The surface that the binder covered was a patch of loops and strands on a zinc-finger domain-containing transcription factor from Gammaproteobacteria. It offered a few nonpolar side chains and exposed backbone groups among many lysines and arginines.

Target sequence: MHLNPPYFRKENNVQCTSCEQGQLVGSHLAPLLPTKSCSHCGGHFFYLADYLRWLEQAPKPTAIDSEIEANETNKAMLCPVSGRLMRKYRITHTQPHKVDLSTSVNGIWLDKGEWELLEQEGLSLVLNKIFTDPWQRNIRLGKTSEVLKAQYQAKFGDQTYQKMQALRQEIHDSEQKAELLAYLVAEDPYSVT

The starting design was a 63-residue minibinder with two helices joined by a loop: SRRAIRRAIRKFRRNVRNAIADWRQAVRESPDDEYSSEEHLQDALAKTRRRFARELRAALAAL

Computed backbone of the complex, before any changes:
Amino acid sequence: MHLNPPYFRKENNVQCTSCEQGQLVGSHLAPLLPTKSCSHCGGHFFYLADYLRWLEQAPKPTAIDSEIEANETNKAMLCPVSGRLMRKYRITHTQPHKVDLSTSVNGIWLDKGEWELLEQEGLSLVLNKIFTDPWQRNIRLGKTSEVLKAQYQAKFGDQTYQKMQALRQEIHDSEQKAELLAYLVAEDPYSVT
Amino acid sequence: SRRAIRRAIRKFRRNVRNAIADWRQAVRESPDDEYSSEEHLQDALAKTRRRFARELRAALAAL
Repeated sequence: MHLNPPYFRKENNVQCTSCEQGQLVGSHLAPLLPTKSCSHCGGHFFYLADYLRWLEQAPKPTAIDSEIEANETNKAMLCPVSGRLMRKYRITHTQPHKVDLSTSVNGIWLDKGEWELLEQEGLSLVLNKIFTDPWQRNIRLGKTSEVLKAQYQAKFGDQTYQKMQALRQEIHDSEQKAELLAYLVAEDPYSVT
Repeated sequence: SRRAIRRAIRKFRRNVRNAIADWRQAVRESPDDEYSSEEHLQDALAKTRRRFARELRAALAAL
């Protein structure tokens, strides 16, 4: 067998199906996590099996505190291997970014910067769970929750909302919840009449 | 070669059929999602047509 490095192969037969302008070339998302990355747009294609094998190595996520520039596309994504339509899954309810899954080859597509976004959100170690129905249901519930929170925040103003949210948490965590609520609601808690 | 041309046409027809089938599956599983929209189907078909055009051009250049 000839010991050629993969990136020196003369065959470049996998065109990027996202931007349609680059080729998918060998790279890594993390140590021991191989990917094929687009030479033009920077998107990544990798197999679920390689991701799961990487997880077995008990990797430690990278802490990312800086702002991440991640691309977002709403356009259809075809699996670069099979040509089949990939299915989009939201990552969280707080970000618009989606990951694409090819069920035909169990492959995953991430746009440039989306792996780093997963790491920043603490989600790089649970990527395989993002594709599940319970996860996607929780995203839908989270979107509703954010709308309601924004309504209260607009109604009360930022300072009052934050004070009331903190107070609400303290009351609901207390063994004296009912007594605390009664004290707050009473017009004069210091009167016996 | 003419064999390469026939292969490109056959592949294109298969890819169109598959895109429609995959879209129908997405509609059944997640009817309210963006990827279940008619716009996503049309985008997938446009990409399939562009891939076919490139493959056909290469097959014709080899004649």

In the binder's first helix, D22 and E29 formed salt bridges with target R84 and R87, and in its loop Y35 lay against target R87 and K88. From the second helix, H40, D43 and K47 hydrogen-bonded to the target backbone, while R50 paired with target E20. All structures and binding effects here were computed, so they are plausible estimates rather than measurements. Each trial was compared with the reference, the best design up to that point.

## Trial 1: A44→V

With A44→V in the second helix, recognition of the target was predicted to deteriorate sharply. The alanine had only grazed target A76, L78 and L85, and with valine the binder could not be placed reliably. A branched side chain probably needed more room than this spot allowed, so alanine stayed.

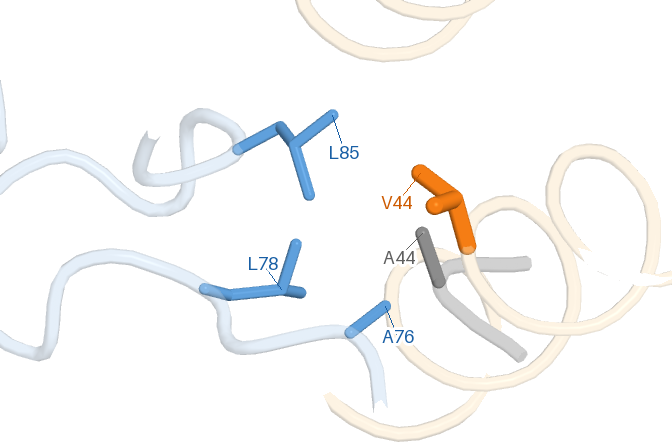
A44→V, with the old side chain in gray, the new one in orange and target A76, L78 and L85 in blue. Here and below, any dashes link polar atoms that lie close in one sampled model; the text follows the consensus of the predictions, so the two can differ.

## Trial 2: Y35→F

Relative to the reference, Y35→F in the loop made a better predicted binder and was carried forward. Tyrosine had rested on target R87 and K88, whereas phenylalanine rested on K88 and K98, and binder E34 gained a salt bridge with target R90. Removing the hydroxyl may have let the ring settle differently along the lysines' hydrocarbon stems.

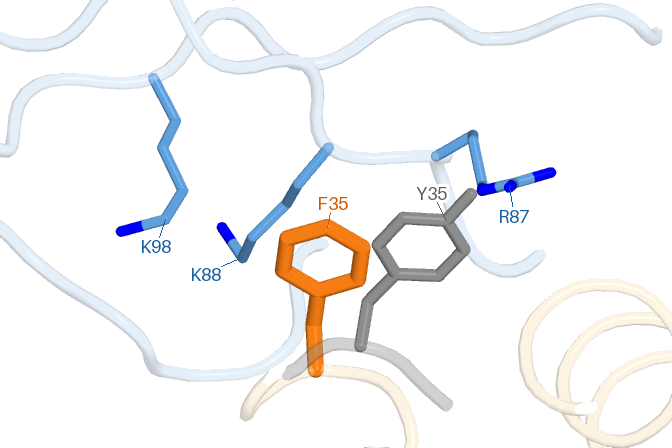
Y35→F beside target R87, K88 and K98.

## Trial 3: D43→N

When the second helix took on D43→N, the result was weaker computed binding, and the substitution was dropped. Asparagine kept the hydrogen bond to the backbone of target A76 and also touched target K75. No lost contact explained the decline, but removing a negative charge near that lysine was a plausible cause.

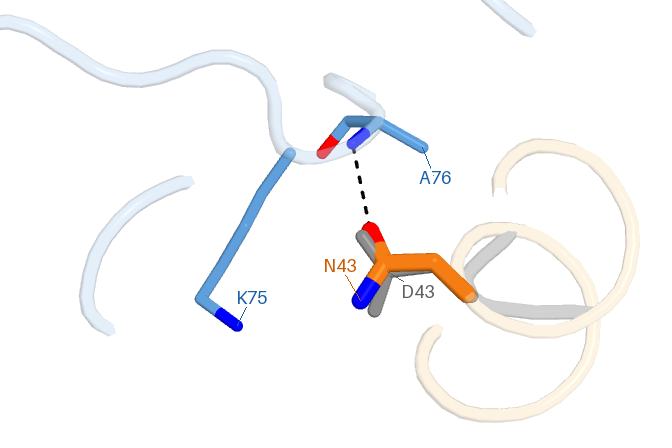
D43→N beside target K75 and A76.

## Trial 4: D33→E

The loop substitution D33→E made the modelled interaction stronger and entered the reference. Aspartate had formed a salt bridge with target R90. Glutamate kept it, lay against that arginine and also paired with target K143, presumably thanks to its extra methylene. Binder E34 lost its own bridge to R90, while binder H40 and A44 gained contact with target K75 and L85, respectively.

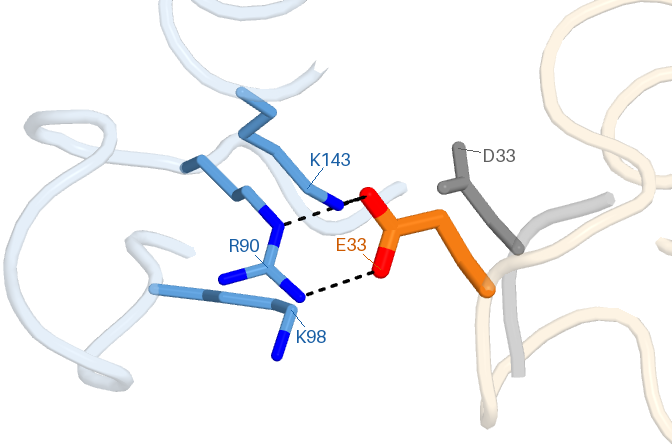
D33→E with target R90, K98 and K143.

## Trial 5: D43→E

Predicted binding held steady with D43→E, so aspartate remained. Both acids touched target K75 and A76 and hydrogen-bonded to the A76 backbone, although binder H40 lost contact with K75. Set beside the asparagine result, this suggested that charge mattered more than length here.

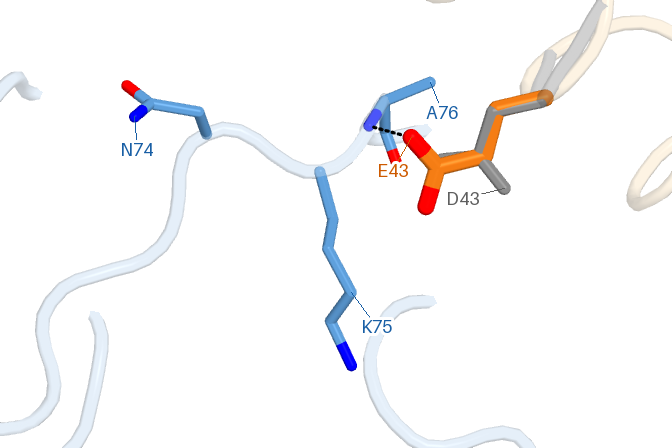
D43→E with target N74, K75 and A76.

## Trial 6: H40→E

Expected affinity was compromised by H40→E in the second helix, and histidine was retained. It had hydrogen-bonded to the backbone of target N74 and touched K75, A76 and K88, whereas glutamate touched only target A76 and L85. Among other changes, binder E33 lost its salt bridge with target R90. A carboxylate probably could not replace a ring able both to pack and to donate a hydrogen bond.

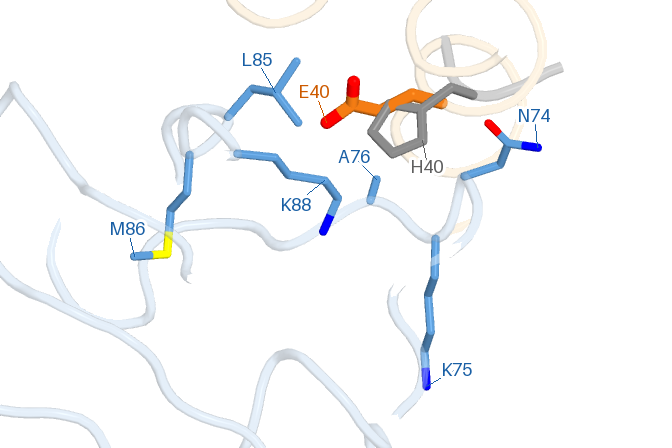
H40→E among target N74, K75, A76, L85 and K88.

## Trial 7: R50→L

Once R50→L was made in the second helix, predicted recognition deteriorated, and the reference stood. Leucine touched target E20 but could not reproduce arginine's salt bridge. Binder K47 also lost its contact with E20 and its hydrogen bonds to the backbone of target T17 and S18, suggesting that the charge pair had steadied neighbouring interactions.

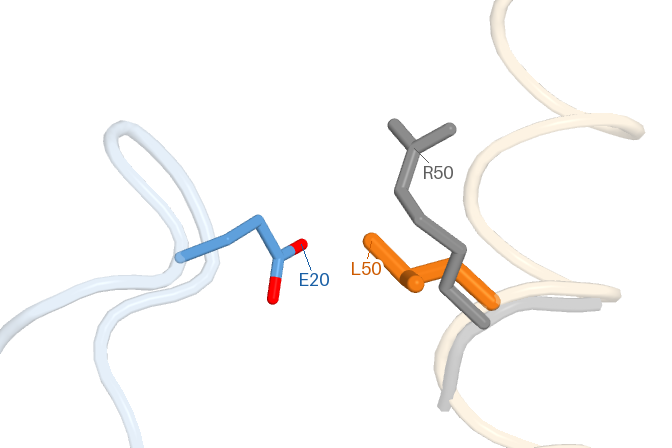
R50→L facing target E20.

## Trial 8: R51→K

Compared with the reference, R51→K in the second helix made a far poorer predicted binder and was discarded. Arginine had hydrogen-bonded to the backbone of target C79 and P80, while lysine found no lasting contact. Since the charge was unchanged, the site probably depended on arginine's reach and its broad guanidinium group, which can donate to neighbouring carbonyls at once.

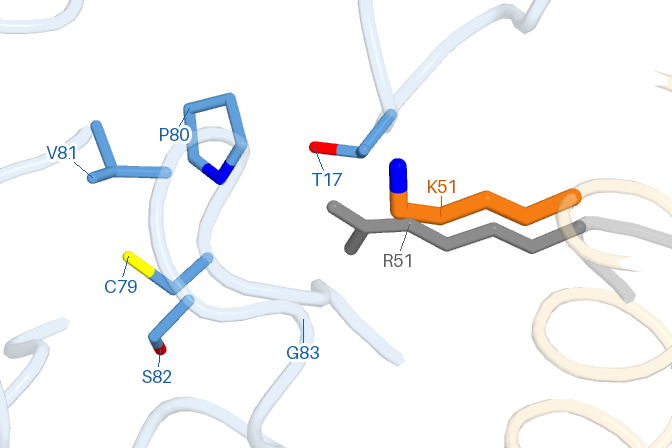
R51→K near target T17 and the loop from C79 to G83.

## Trial 9: W23→Y

Placing W23→Y in the first helix brought essentially no change in computed binding, and it was not adopted. Tryptophan had brushed target L85, and tyrosine made no persistent contact. The binder shifted: its N18 and D22 let go of target R84, its K11 reached target S82 and G83, and its R14 approached the like-charged R84. These gains and losses may have cancelled.

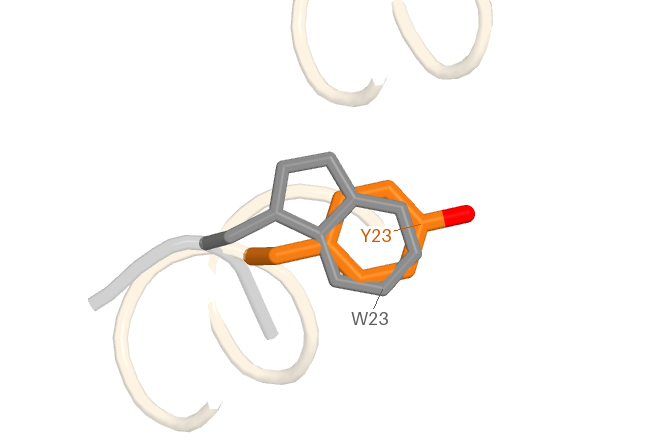
W23→Y, with the old binder laid onto the new pose and no target residue near enough to draw.

## Trial 10: E34→D

In the loop, E34→D made the predicted interaction neither stronger nor weaker, so glutamate stayed. It had leaned on target N74, which the shorter aspartate scarcely reached. That contact apparently contributed little.

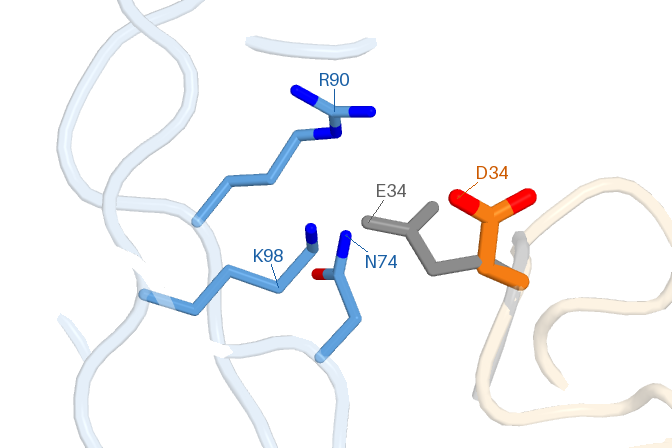
E34→D with target N74, R90 and K98.

## Trial 11: F35→H

The computed verdict on F35→H was steady binding, and phenylalanine was kept. Its ring had lain against target R87, K88 and K98, whereas histidine had no stable partner. The binder again shifted, trading the contacts of its N18 and D22 for those of K11 and R14 with target G83 and R84. The altered placement may have compensated for the lost ring contacts.

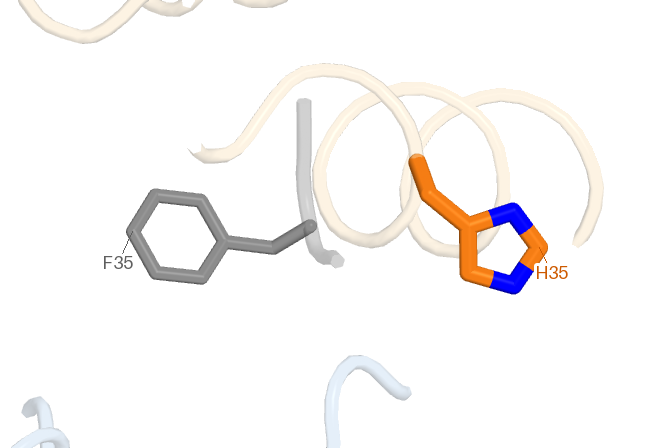
F35→H, with the old binder superimposed on the new pose and no target residue within drawing range.

## Trial 12: A19→V

Predicted affinity improved with A19→V in the first helix, which joined the reference. Alanine had hardly reached target L85, but valine packed against it. Binder D22 also gained contact with target R84 and a hydrogen bond to the L85 backbone. The same substitution had been costly at binder position 44, but here there seemed to be a nonpolar gap to fill.

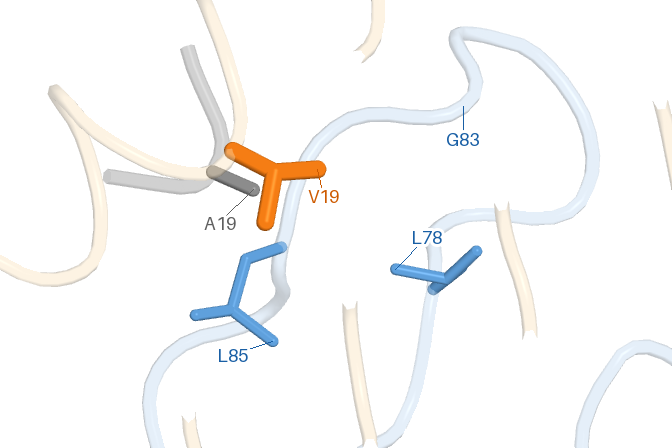
A19→V beside target L78, G83 and L85.

## Trial 13: W23→Y

With W23→Y made in the valine-bearing reference, recognition was expected to continue unaltered, and tryptophan remained. Either ring only skimmed target L85, consistent with a minor role at the interface.

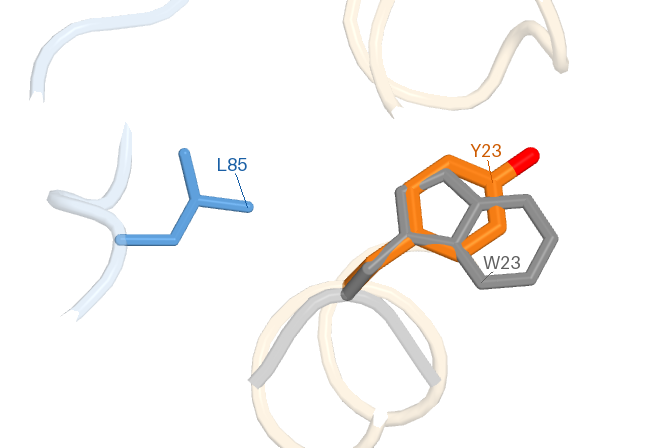
W23→Y beside target L85.

## Trial 14: R54→S

Relative to the reference, R54→S in the second helix made an equivalent predicted binder and was not carried forward. Arginine had touched and hydrogen-bonded to target Q15, while serine held no contact. A bond between flexible polar side chains may have offered little over their bonds to water.

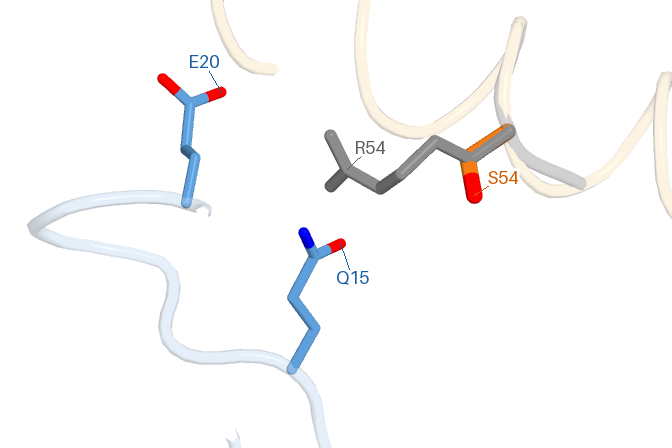
R54→S with target Q15 and E20.

## Trial 15: F35→Y

When the loop took on F35→Y, modelled binding was about the same, and phenylalanine stayed. Tyrosine kept contact with target R87 and K88 but not K98. The contacts did not explain why phenylalanine's earlier advantage had gone, though it may have depended on the surrounding sequence, which had since changed.

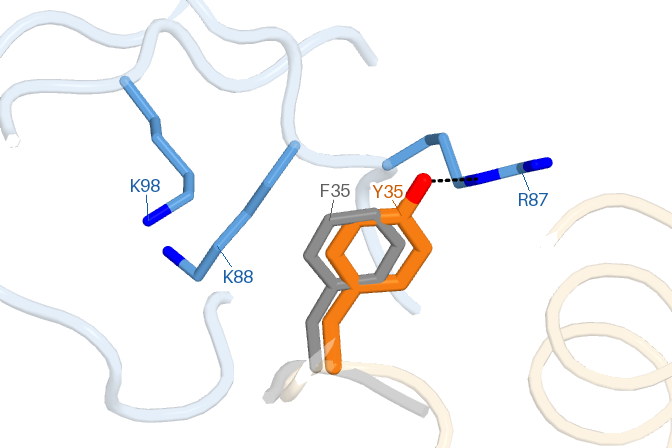
F35→Y beside target R87, K88 and K98.

## What the predictions favored

The best design carried A19→V/D33→E/Y35→F and was predicted to bind far better than the start, with a confidently modelled interface.

Final sequence: SRRAIRRAIRKFRRNVRNVIADWRQAVRESPDEEFSSEEHLQDALAKTRRRFARELRAALAAL

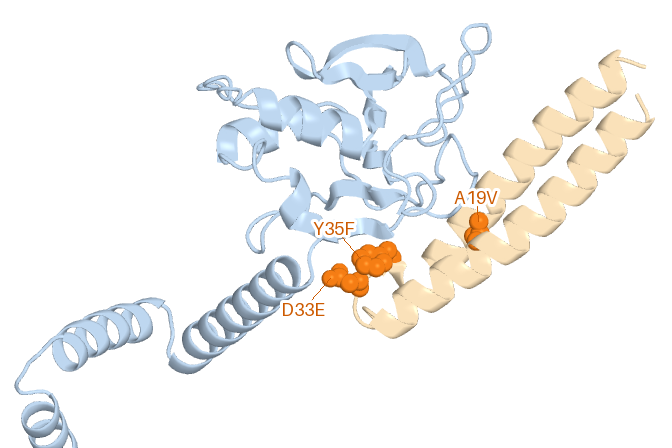
The whole final complex, with the target in pale blue, the binder in pale orange and the side chains that differ from the start as orange spheres.

On the binder's second helix, the predictions most strongly favored a small alanine at position 44 and an arginine at 51 to engage the backbone of target C79 and P80. They also favored histidine at 40, either acid at 43 near target K75, and arginine at 50 opposite target E20. Elsewhere on the binder, they preferred valine at 19 against target L85 and glutamate at 33 near target R90. Phenylalanine suited position 35 without being essential, and positions 23, 34 and 54 tolerated the substitutions tried. Binder D22, E29 and K47 supplied further polar contacts but were never varied.

The changes to avoid, by these predictions, were added bulk at binder position 44, lysine at 51, an acid at 40, and loss of the charge at 43 or 50.